The binder covers a largely helical surface of the serine-protein kinase RsbW from Actinokineospora, where exposed hydrophobic side chains lie among acidic residues and arginines.

Target sequence: MIASGRRVRVEFDADLALLPVVRAMAANVAMVEDFTIDDISDVRLAVDEMCSTLITHAVLGSTLDCQIDTRPGGLAVRASVDSRSSQPSRDTMSWEIMSVLADSVTSEVHTGPAGTARLTMCLTKRRGEG

The starting design is a 70-residue minibinder with two helices: MREKLKEGYKKFRSQPSKKQEELYEEMKKKAKEGGLTEEIIADFQSQLDKLFIKLKEELREHYEELKKEQ

Folding the sequences together gives this model.
């Protein structure tokens, strides 16, 4: 029986200076899963844009929680921060860039007790086209 | 806007240097057969960083160009 699907989960300070670490992780996961160099480049850029967006919406002292799930046909990246309670604008260069690089991009804000909020973004990327 | 941006990006992306492609294929082969060295990994990571910087700048420039036409 062959195992399929892998998961990597990491937490970082929500700090733009740590984006190179997040980019390297995403690229390495895509490489392990035998993505093409073009798809690795897409994933690397998309994750950079997504995490940059999350960090700029994060409250001071927040942690960036990033999870990558892989499967035979592709990968999904889900990342979250404690946020200032607003969704990122979809009328921006960053959103358009992410939408070009990934097969899907979504965001959600979940408000909790005492006005707390958590911003989560997800992107997906398929491996190889027919 | 999005369709034109995607078309331009795919054009920029599809022209990696021959060295980048060869290094990536070498890494995949070595990972399966053994013999993957730190030097090979470092060379590939360096090429990815160069490609990242180039593609990010080209994509930003292309977006700004298309925005002016709107």

All structures and outcomes here are computed predictions, untested by experiment. Each variant mutates the reference, meaning the best binder so far.

## Variant 1

Q: Binder L5 touches target E96 and V100, K56 meets target L45 and D48, and L59 rests on target I97 and L101. What do L5F, K56F and L59Y do?

A: They are predicted to weaken binding greatly, and no reliable pose emerges. Crowding or losing the salt bridge to D48 could be responsible.

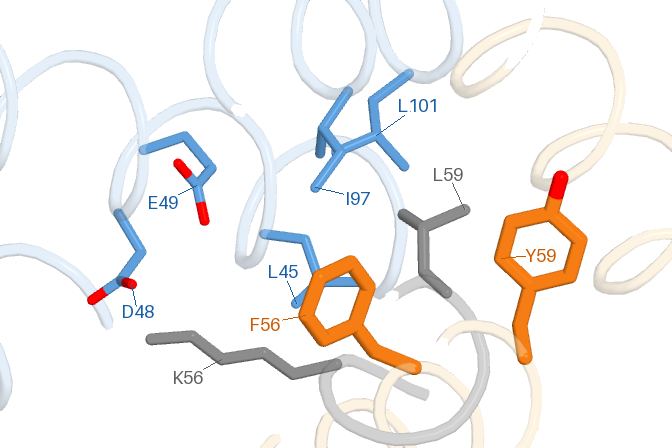
K56F and L59Y overlaid on the earlier pose near target L45, D48, I97 and L101, with old side chains gray, new ones orange and target residues blue. These views use one predicted model apiece and draw its polar contacts as dashes; the text follows the consensus of the predictions, so the two can differ.

## Variant 2

Q: Binder Y9 hydrogen-bonds to target D42 and, with L59 and Y63, covers target M93, I97, V100 and L101. How do Y9L, L59Q and Y63R fare?

A: Predicted affinity falls sharply, leaving the binder's placement uncertain. Polar replacements probably suit this hydrophobic patch poorly.

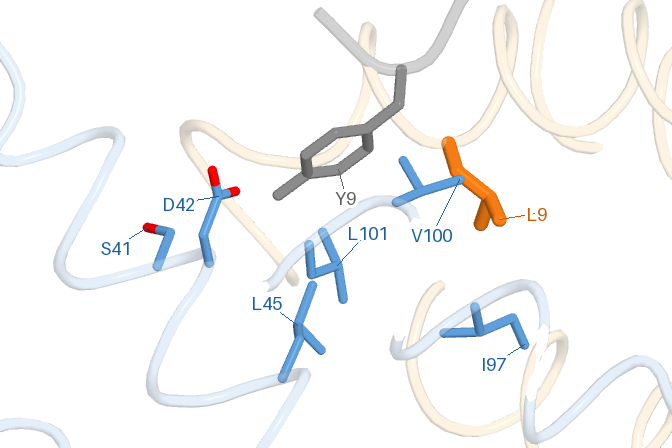
Y9L beside target D42, L45, V100 and L101.

## Variant 3

Q: Binder L48 contacts target I40 and R44, L59 target I97 and L101, and Y63 target M93 and E96. What follows from L48N, L59A and Y63W?

A: The variant is predicted to bind worse. W63 adds target T92, but N48 loses I40 and A59 only grazes I97, suggesting a net loss of packing.

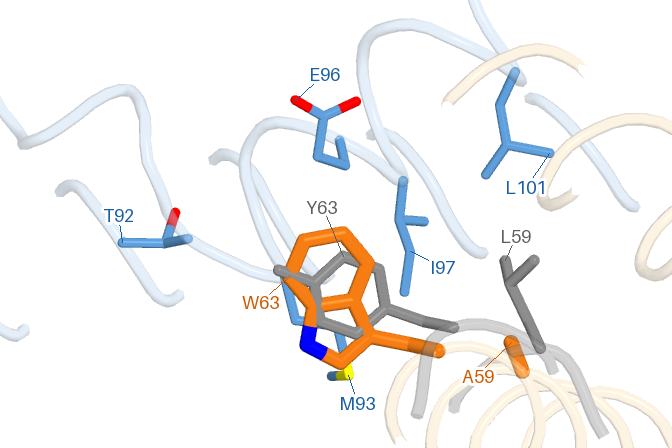
Y63W and L59A near target T92, M93, E96 and I97.

## Variant 4

Q: Binder Q20 brushes target I37, D49 pairs with target R44, and Y63 lies against target M93 and E96. What about Q20K, D49A and Y63E?

A: These mutations are predicted to be severely damaging, with no dependable pose. Alanine cannot keep the salt bridge, and E63 may repel target E96.

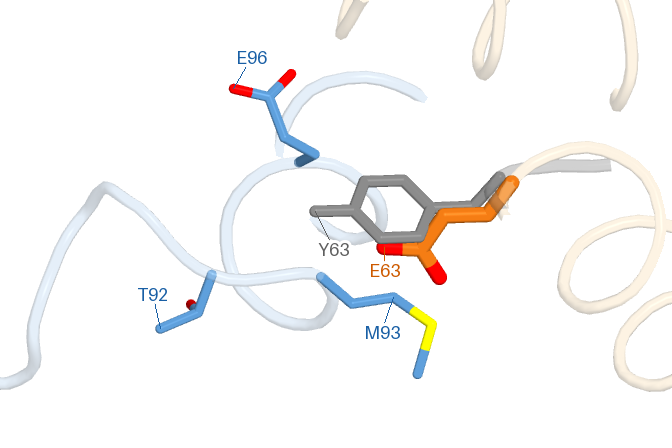
Y63E overlaid on the earlier pose near target T92, M93 and E96.

## Variant 5

Q: Binder Y9 hydrogen-bonds to target D42, and Y24 to the backbone of target F35. Do Y9H and Y24F matter?

A: They are predicted to be tolerated, without gain, so the reference stays. H9 keeps its bond, while F24 loses its own but gains target M31, perhaps compensating.

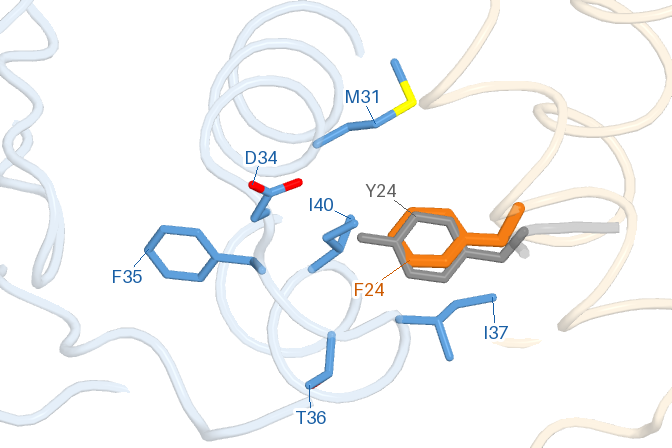
Y24F among target M31, F35, I37 and I40.

## Variant 6

Q: Binder K10 has no stable target contact, while L59, on the second helix, touches target I97 and L101. What do K10L and L59F bring?

A: Predicted affinity rises, and both mutations enter the reference. F59 spans target M93, E96, I97 and V100. Broader hydrophobic coverage is the likely reason, though K10L may contribute.

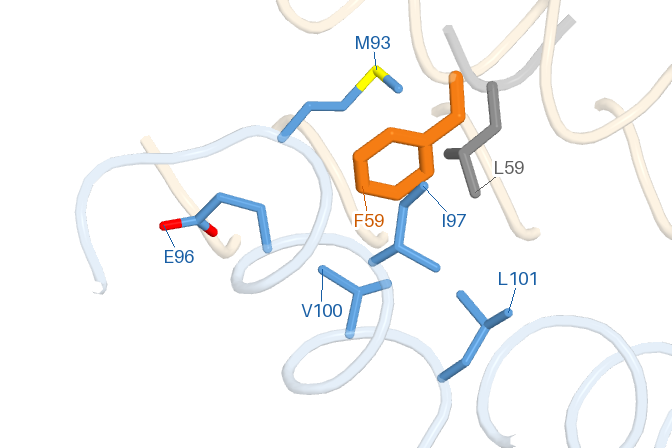
L59F with target M93, E96, I97, V100 and L101.

## Variant 7

Q: Binder I41, on the second helix, lacks a lasting target contact. How does I41Q fare?

A: Predicted affinity is essentially unchanged, and the reference stays. Q41 merely skims target N28, probably too lightly to matter.

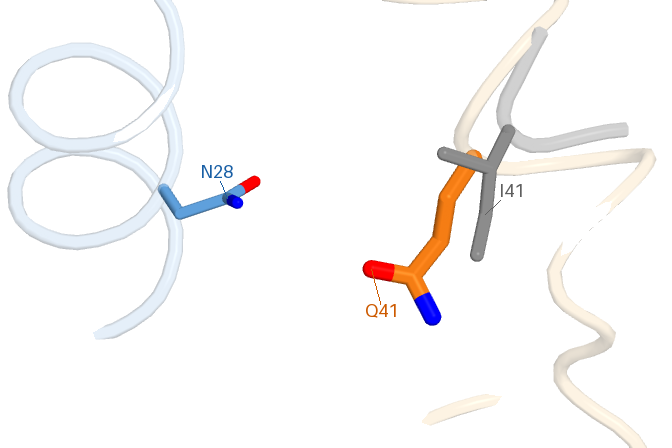
I41Q near target N28.

## Variant 8

Q: Binder K30 and I53, in helices, and G35, in the loop, make no persistent target contacts. What happens with K30A, G35K and I53F?

A: They are predicted to destabilize the complex greatly. F53 just brushes target R23, and the contacts do not explain the result.

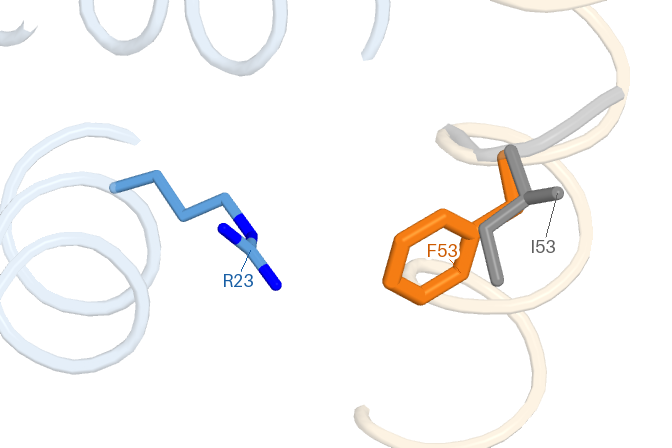
I53F near target R23.

## Variant 9

Q: Binder K32, E38 and E64, all helical, also lack regular target partners. What do K32A, E38P and E64F do?

A: They are predicted to strengthen binding, and all are carried forward. F64 settles against target M93, plausibly extending the hydrophobic interface. A32 and P38 gain no contacts but could help indirectly.

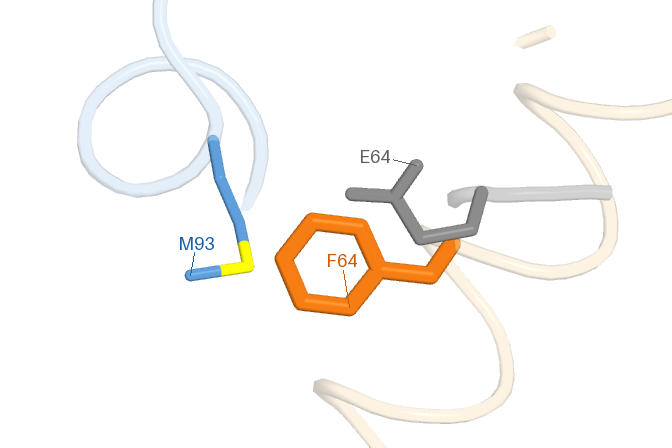
E64F beside target M93.

## Variant 10

Q: Binder L5, early in the first helix, rests on target E96 and V100. What is the effect of L5W?

A: Predicted affinity falls steeply. W5 reaches target I97, but binder Y9 and F59 both lose target V100, suggesting that the large ring displaces its neighbors.

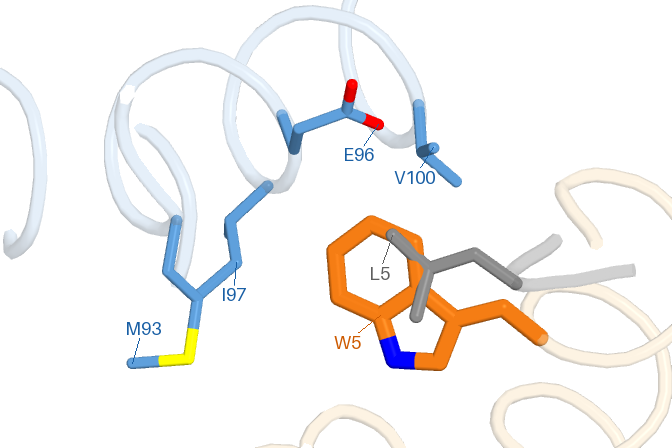
L5W near target E96, I97 and V100.

## Variant 11

Q: Binder F59 now sits against target L45, I97, V100 and L101. How does F59W compare?

A: It is predicted to bind worse. W59 keeps the same partners, while binder Y9 loses target V100. Tryptophan may overfill a space that phenylalanine fits.

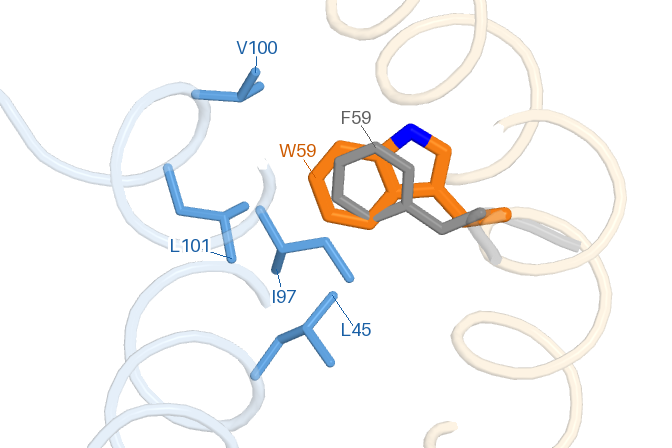
F59W among target L45, I97, V100 and L101.

## Variant 12

Q: Binder R13 forms salt bridges with target D38 and D42, and E21 touches target I37. What follows from R13H and E21D?

A: The pair is predicted to be highly damaging. D21 retains I37 and H13 hydrogen-bonds to target S41, but both salt bridges vanish, probably because histidine is shorter and mostly neutral.

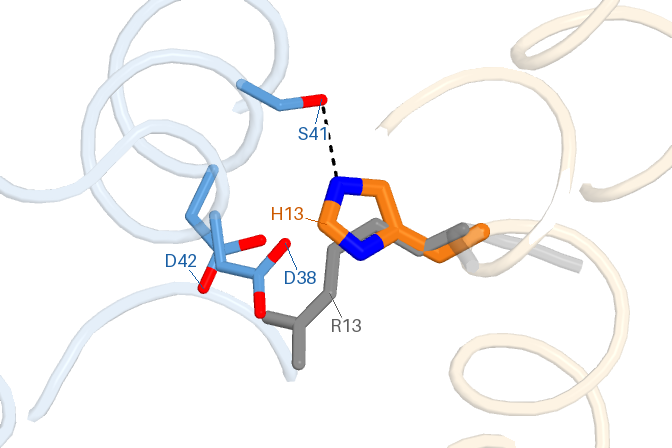
R13H beside target D38, S41 and D42.

## Variant 13

Q: Binder L5 contacts target E96 and V100. What does L5F do alone?

A: It is predicted to weaken binding, though less than L5W. F5 adds target I97 while binder R2 loses target S99. The penalty seems to grow with side-chain size.

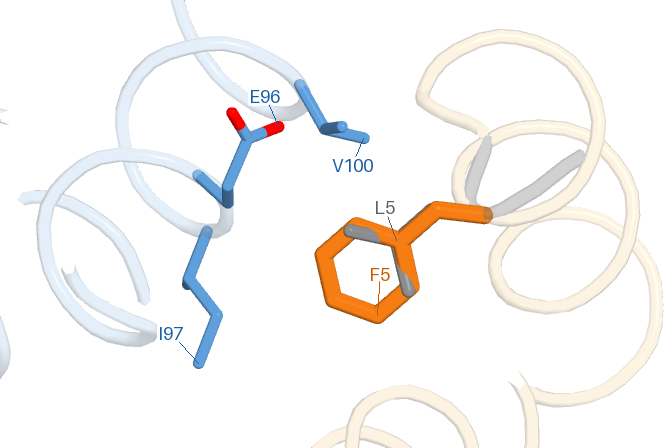
L5F near target E96, I97 and V100.

## Variant 14

Q: Binder R13 pairs with target D38 and D42. How does R13K fare?

A: Predicted affinity falls. K13 keeps the salt bridge to D42 only. Arginine's broad, charged tip apparently spans the two acids better than lysine or histidine can.

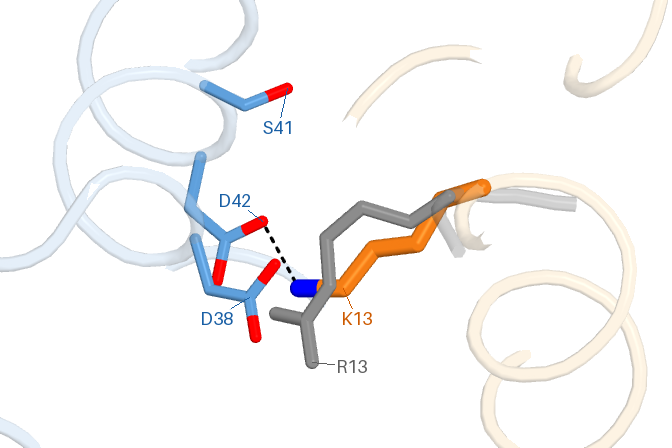
R13K beside target D38, S41 and D42.

## Variant 15

Q: Binder R2 forms a salt bridge with target E96, and R60 leans on target M93. What about R2Q and R60K?

A: Predicted affinity holds about level, so neither is kept. Q2 loses the bridge, while K60 forms one with target E49 and adds target I97, possibly an even trade.

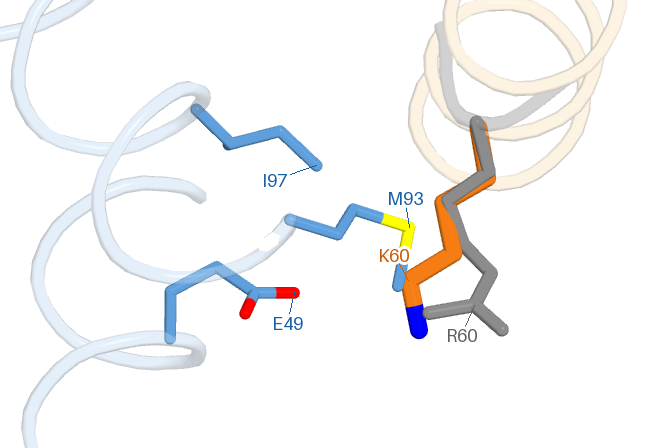
R60K near target E49, M93 and I97.

## Variant 16

Q: Binder L48 now only grazes target R44. Does L48F change anything?

A: The mutation is predicted to be tolerated, without displacing the reference. F48 touches R44 just as lightly, suggesting a peripheral position.

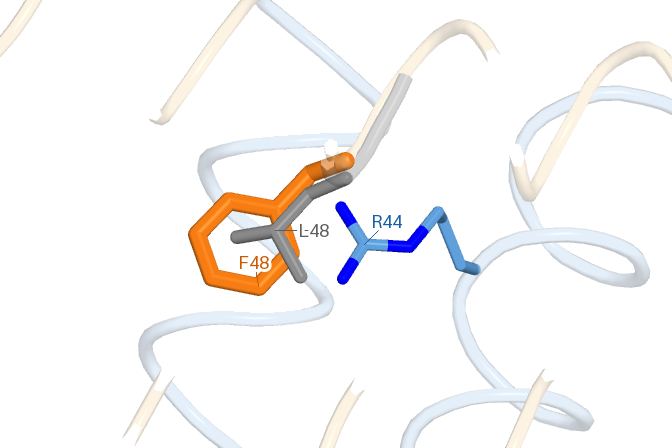
L48F beside target R44.

## Variant 17

Q: Binder Q20 now hydrogen-bonds to target S41, R44 and the I37 backbone, while Y63 contacts target M93 and E96. What do Q20F and Y63W do?

A: Together they are predicted to destabilize the complex. F20 trades its hydrogen bonds for packing against target M31, I37 and I40, and W63 loses E96. Either change could be responsible.

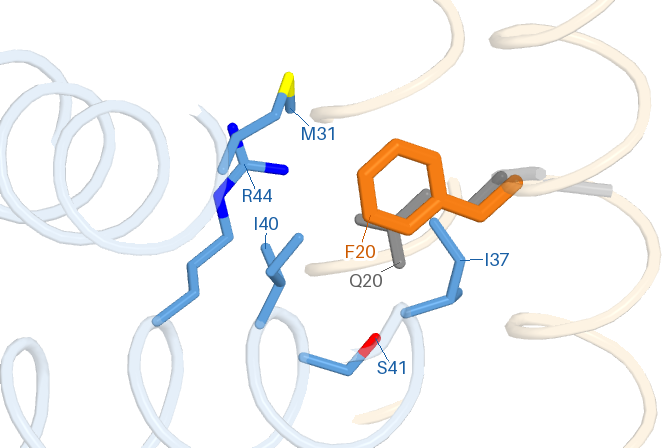
Q20F among target M31, I37, I40, S41 and R44.

## Variant 18

Q: Binder P16, within the first helix, has no sustained target contact. What comes of P16S?

A: It is predicted to be advantageous and joins the reference. S16 gains no target partner, so contacts offer no explanation. Removing proline may relieve strain in the helix.

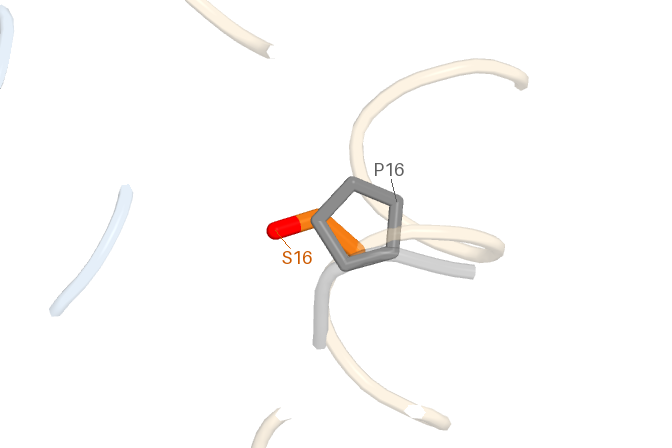
P16S, with no target residue close enough to draw.

## The best design

Variant 18 is the overall best and is predicted to bind far better than the start. It carries K10L, P16S, K32A, E38P, L59F and E64F.

Final sequence: MREKLKEGYLKFRSQSSKKQEELYEEMKKKAAEGGLTPEIIADFQSQLDKLFIKLKEEFREHYFELKKEQ

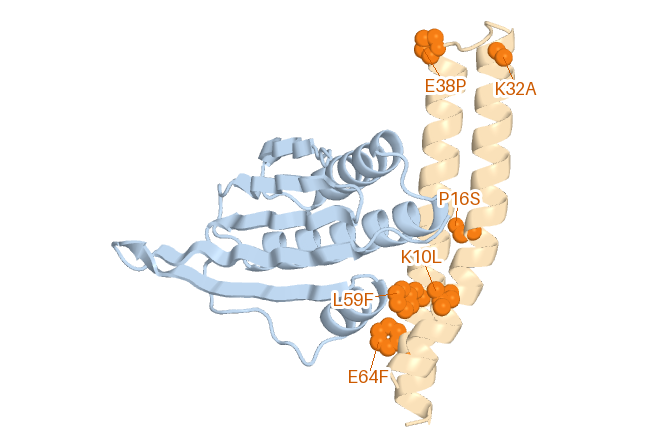
The final complex, with the target pale blue, the binder pale orange and mutated side chains as orange spheres.

## What this target wants

The predictions favor well-fitted hydrophobic side chains over target L45, M93, I97, V100 and L101. On the binder, that means leucine at 5, phenylalanine at 59, and aromatic rings at 63 and 64, although F59 and F64 each arrive alongside other mutations. Position 9 suits a ring that can hydrogen-bond to target D42. Binder F52, never varied, and K56 cover target L45 and D48.

Around target D38, S41 and D42, the favored binder residues are arginine at 13 and, less certainly, glutamine at 20, with serine preferred to proline at nearby 16.

The predictions argue against aromatics at binder position 5, tryptophan at 59 and lysine at 13. Combined mutations also cast doubt on histidine at 13, small or polar residues at 59, and charged residues or tryptophan at 63.